The target is STH1998, a UPF0297 family protein from Symbiobacterium thermophilum. Its site spans helices and adjoining loops, mixing exposed tyrosines with polar and charged side chains, and a 92-residue minibinder faces it with its second and third helices. All structures and outcomes here are computed rather than measured, so read every effect on binding as a prediction.

Target sequence: MPGTSDKTVYWRNKPEDRNPGEVLQKVYAALKEKGYSPIDQIVGYLLSGDPTYITSHMGARNLIRRIERDELLEELVRSYLEKLEE

Starting binder, the initial running best: GIRSAFDEIIDFIQNVKGLTPRQKRPMVSKLKPLRENAVAAAANGEAPAFDEIIDDAEAAKGNVLKNSKTEEDKARVTELFDALLALLRAQQ

The two are predicted to dock like this:
Amino acid sequence: MPGTSDKTVYWRNKPEDRNPGEVLQKVYAALKEKGYSPIDQIVGYLLSGDPTYITSHMGARNLIRRIERDELLEELVRSYLEKLEE
Amino acid sequence: GIRSAFDEIIDFIQNVKGLTPRQKRPMVSKLKPLRENAVAAAANGEAPAFDEIIDDAEAAKGNVLKNSKTEEDKARVTELFDALLALLRAQQ
């Protein structure tokens, strides 16, 4: 765990409702609970910028609005690339 | 009823020429589970469930309107969704 972890610490220190990973977990749970396709709805949001792709269930639409799309995209890419290095 | 009102919207979206398949896919994949949730809530008399169902239906309406290209398509979308929303609101 050497000093190269500062970038991941930076955005993991954001408040829960503005941390992209935490927001994504809650949005996923809300979509799954209502039977929506998380992939279709999240990708629809990412491509359009339209948060109405995301259900209002459990406050998920408001949560997705609290983060920037580029932060969410970065988290998704980072998370996937980290799995490739494991 | 509720199911047929949803099905009429889904059929319109699937056949309208002003939307690309990439646009249609998330619209339809949202409406189908929303239909099942609405039908189940109505069958079970779950009036409080309709607040979220209506909000998600209104969001779907806005999303389809935003992507519709012609005034003719927008008018049809509005007509179909308003008929659905009236049925959903009657459940409250």

Q: What do E52T, D56M and K66N do in the binder's third helix?

A: The variant ranks far lower and is set aside. In the start, binder Asp56 hydrogen-bonds to target Tyr36, Thr55 and Ser56 and pairs with Arg61, while binder Glu52 bonds to target His57 and binder Lys66 grazes target Asp50. All three charges disappear, and the variant has no reliable placement on the target.

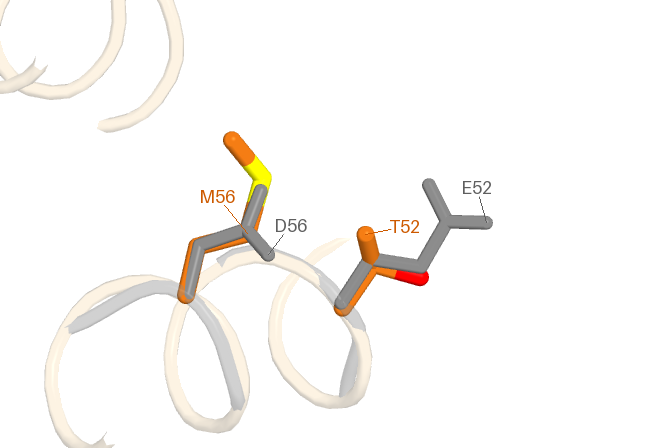
D56M and E52T, with the old binder overlaid on the new pose; old side chains are gray, new ones orange and target residues, wherever drawn, blue. Throughout, dashed lines are the polar contacts of just the one model drawn; the text counts only contacts that most of the models share.

Q: How does R25K in the second helix fare with K66R in the third?

A: Predicted binding is improved, making this the running best. Binder Lys25 keeps the salt bridge to target Asp40, though with less packing. Binder Arg66 turns a glancing contact into a salt bridge with target Asp50 and a hydrogen bond to Thr52. That may help, but neither mutation is tested alone.

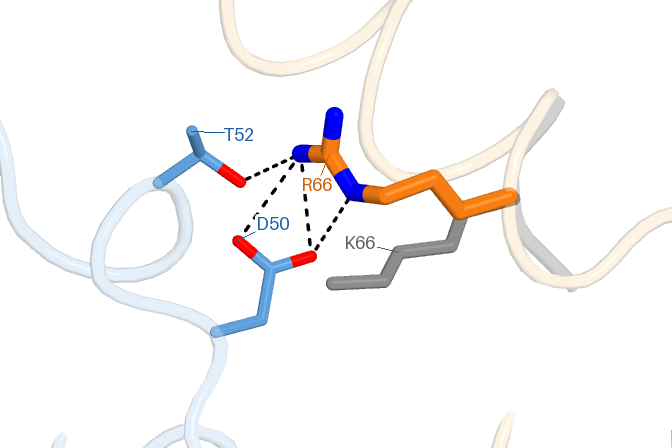
K66R beside target Asp50 and Thr52.

Q: What about L34Y in the second helix with D56L in the third?

A: The pair is predicted to be very harmful and is dropped. Binder Leu34 only brushes target Tyr36, whereas leucine at position 56 cannot reproduce aspartate's side-chain hydrogen bonds or salt bridge. That loss is a plausible cause, though the new complex is too uncertain to inspect.

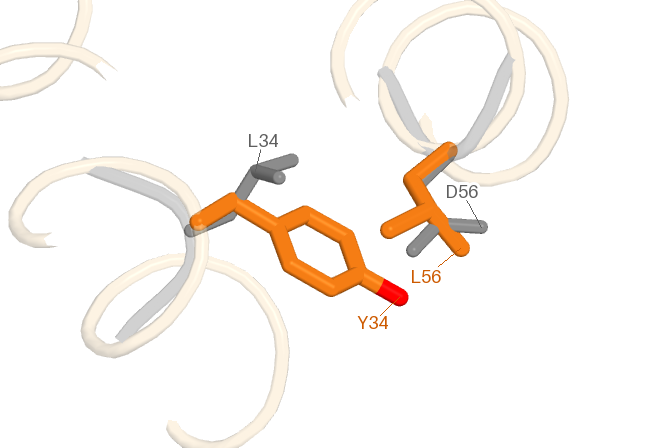
D56L and L34Y, with the old binder overlaid on the new pose.

Q: What follows from A47P and D55E, both in the third helix?

A: Predicted binding is essentially unchanged, and the running best stays. Binder position 47 makes no lasting contact either way. The longer Glu55 rests against target Ser56 but gives up aspartate's hydrogen bond there and its salt bridge to Arg61, suggesting these are dispensable. Elsewhere, binder Arg22 meets target Leu47.

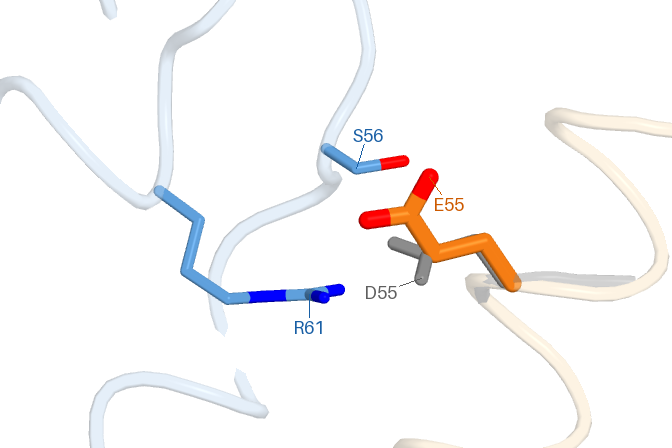
D55E with target Ser56 and Arg61.

Q: How do K30W and N37D in the second helix combine with E52S in the third?

A: This variant is predicted to bind more weakly and is not kept. Binder Trp30 lies against target Tyr36, Thr52 and Tyr53, without lysine's hydrogen bond to the Thr52 backbone. Binder Asp37 loses the bond to target Lys34's backbone, and binder Ser52 hydrogen-bonds to Lys34 but leaves target His57. The polar losses may outweigh the added packing.

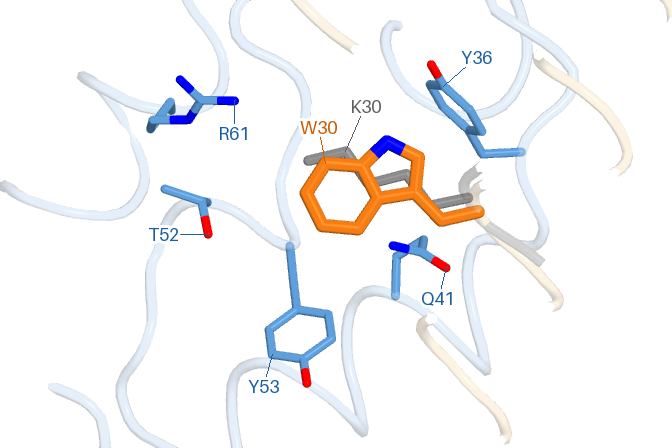
K30W among target Tyr36, Gln41, Thr52, Tyr53 and Arg61.

Q: What happens with P33L in the second helix plus A59N and N63Y in the third?

A: The modelled interface deteriorates sharply, so none is retained. In the running best, binder Pro33 sits against target Gly35 and Tyr36, binder Ala59 against target Thr52, and binder Asn63 bonds to target Asp50. Each replacement is larger, so crowding is possible, but there is no trustworthy pose to confirm it.

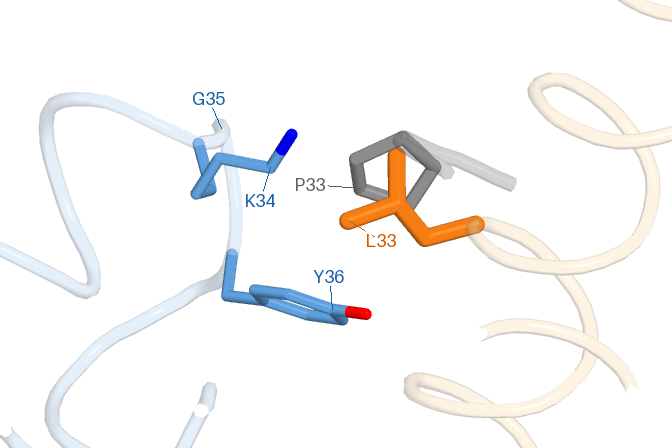
P33L near target Lys34, Gly35 and Tyr36.

Q: And D56R with R66K, both in the third helix?

A: Predicted binding is greatly reduced, and the running best stands. No dependable pose emerges. Binder Lys66 merely restores the starting residue, while Arg56 puts a long, positive side chain where aspartate paired with target Arg61. Every variant replacing Asp56 fares this way, which points to its importance without isolating it.

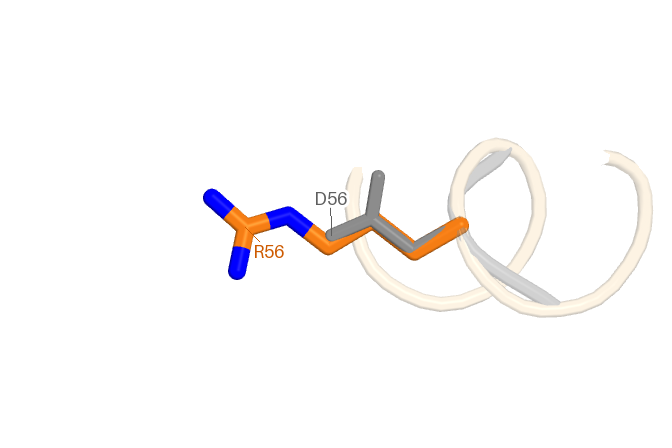
D56R, with the old binder overlaid on the new pose.

Q: What is the effect of P26F and K30V in the second helix?

A: They are predicted to be harmless, but bring no clear gain and are not adopted. Binder Phe26 spreads over target Asp40, Val43, Gly44, Leu47 and Tyr53, losing proline's backbone hydrogen bond to Gln41. Binder Val30 touches target Tyr53 instead of Tyr36, Gln41 and Thr52. The gains and losses may cancel.

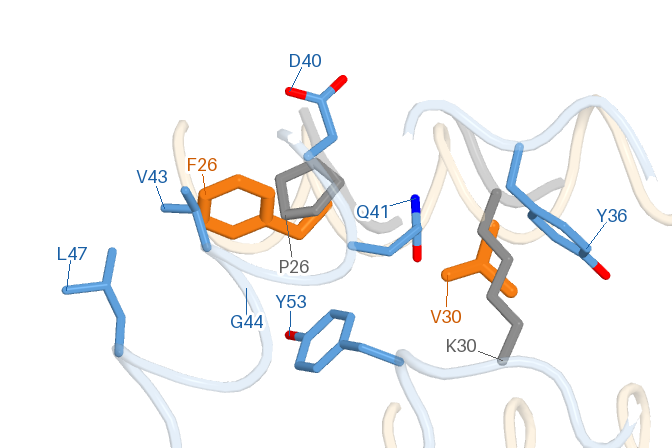
P26F and K30V with target Tyr36, Asp40, Gln41, Val43, Gly44, Leu47 and Tyr53.

Q: Where do Q23E and K30F in the second helix, with F81H in the fourth, place the design?

A: It ranks higher and becomes the running best. Binder Phe30 keeps lysine's packing against target Tyr36 and Gln41, trades the Thr52 hydrogen bond for contact with Thr55, and removes a positive charge near target Arg61. A neutral ring plausibly suits this spot. Binder positions 23 and 81 make no persistent target contact, but their contribution cannot be excluded.

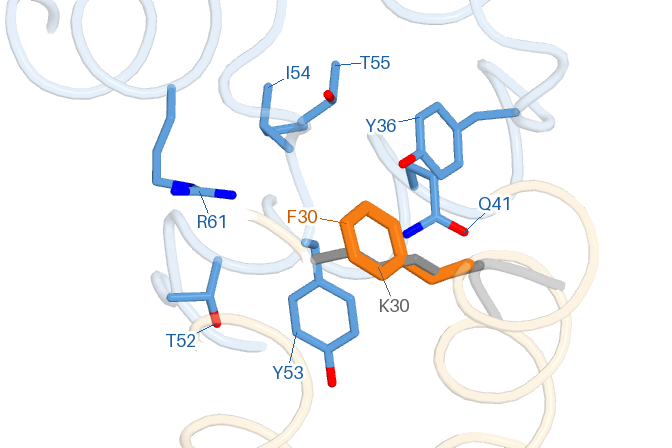
K30F among target Tyr36, Gln41, Thr52, Tyr53, Ile54, Thr55 and Arg61.

Q: What comes of M27K in the second helix and E72A in the fourth?

A: The variant is predicted to bind more tightly, and both mutations carry forward. Binder Lys27 donates a hydrogen bond to target Tyr53, where methionine had no stable contact; position 72 stays out of the interface. Binder Phe30 also gains contact with target Ile54 and a backbone hydrogen bond to Gln41, so the benefit may partly reflect a closer overall fit.

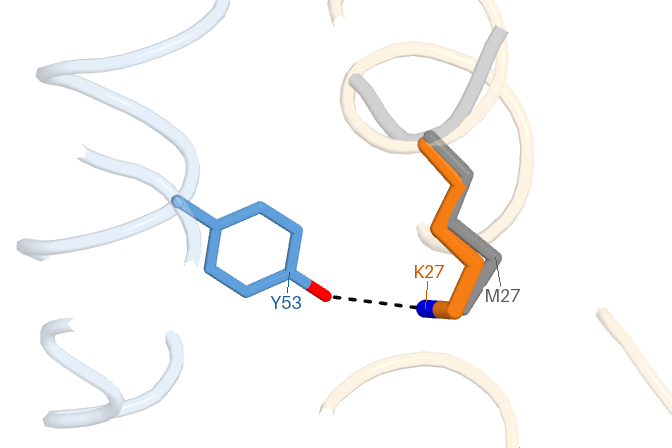
M27K beside target Tyr53.

Q: How do the second-helix neighbours P26L and K27H perform?

A: Predicted binding is reduced, and neither is kept. Binder Leu26 exchanges packing against target Gly44 for Asp40 and loses the backbone bond to Gln41. The shorter binder His27 only skims target Tyr53, to which lysine was hydrogen-bonded. Either loss could matter.

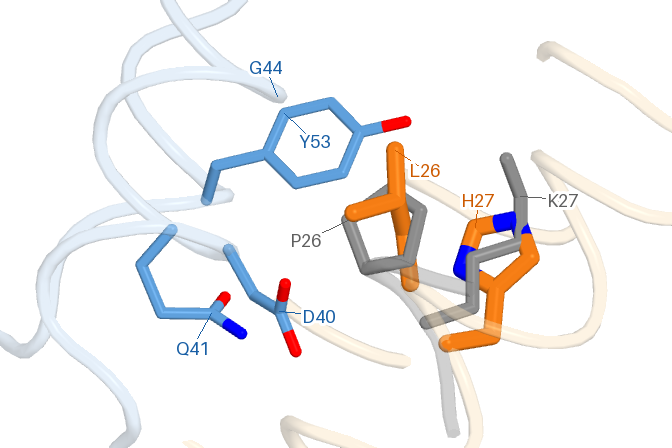
P26L and K27H with target Asp40, Gln41, Gly44 and Tyr53.

Q: What if R66K in the third helix accompanies E71Q in the fourth?

A: The variant ranks about level, leaving the running best in place. Binder Lys66 loses the hydrogen bond to target Thr52 but holds the salt bridge with Asp50, so either positive residue seems adequate in this background. Binder position 71 has no consistent target contact before or after.

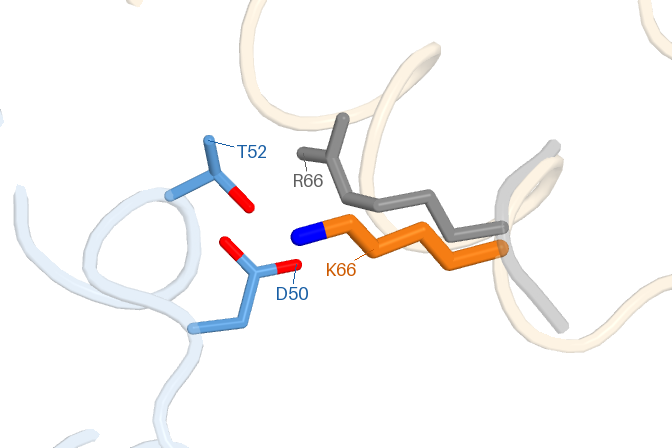
R66K beside target Asp50 and Thr52.

Q: How does the binder respond to K27Y and P33Q in the second helix with N63M in the third?

A: It is predicted to bind far more weakly, and the mutations are discarded. Binder Tyr27 loses lysine's hydrogen bond to target Tyr53. Binder Met63 still touches that tyrosine but cannot replace asparagine's bonds to target Thr52. Binder Gln33 covers target Gly35 and Tyr36 as proline does, so the contacts leave its role unclear.

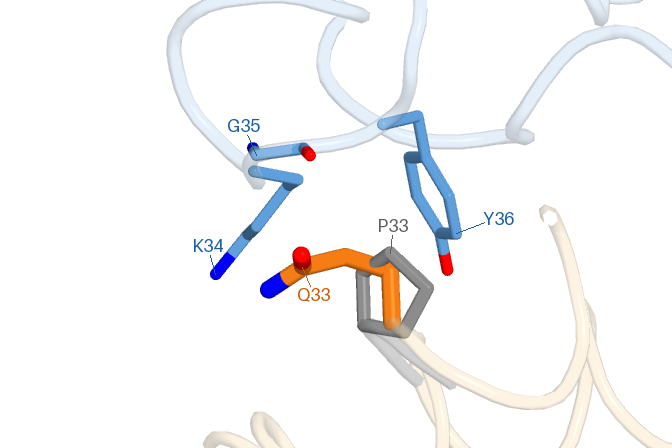
P33Q near target Lys34, Gly35 and Tyr36.

Q: What do P26H, S29N and L34F do along the second helix?

A: The variant ranks much lower and is not taken up. Binder His26 bonds to target Asp40's backbone in place of proline's link to Gln41, binder Asn29 keeps serine's hydrogen bond to Asp40, and binder Phe34 leans more fully on target Tyr36. Meanwhile binder Arg22, Lys25 and Phe30 lose contacts. The added bulk may shift the helix, but the contacts do not fully explain so large a drop.

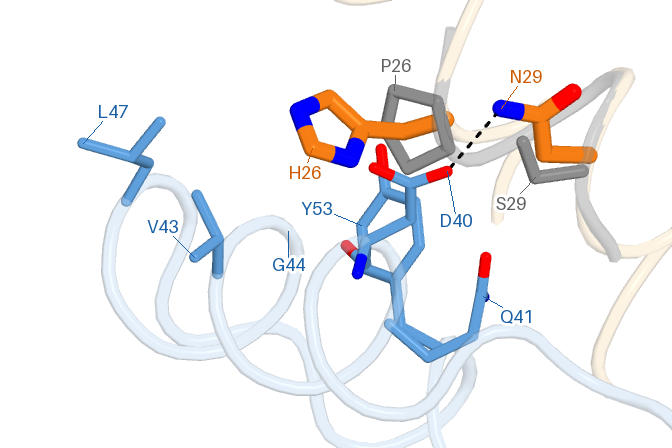
P26H and S29N with target Asp40, Gln41, Val43, Gly44, Leu47 and Tyr53.

The best design overall carries Q23E, R25K, M27K, K30F, K66R, E72A and F81H, and ranks far higher than the start.

Its sequence: GIRSAFDEIIDFIQNVKGLTPREKKPKVSFLKPLRENAVAAAANGEAPAFDEIIDDAEAAKGNVLRNSKTEADKARVTELHDALLALLRAQQ

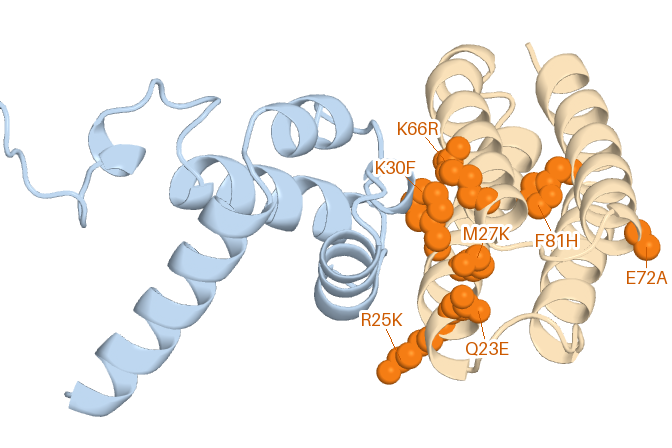
The whole final complex, with the target pale blue, the binder pale orange and side chains that differ from the start as orange spheres.

On the binder's third helix, the predictions favor polar side chains: Asp56 to engage target Tyr36, Thr55, Ser56 and Arg61, Asn63 to bond with target Thr52, and a positive residue at 66 for target Asp50. On the second helix, they favor Lys25 opposite target Asp40, Lys27 reaching target Tyr53, and Phe30 against target Tyr36, Gln41, Ile54 and Thr55, with compact prolines at 26 and 33.

They argue against replacing binder Asp56, giving up the hydrogen bonds at 27 and 63, or enlarging several small interface residues at once. Because every variant combines mutations, these preferences for single positions remain inferences.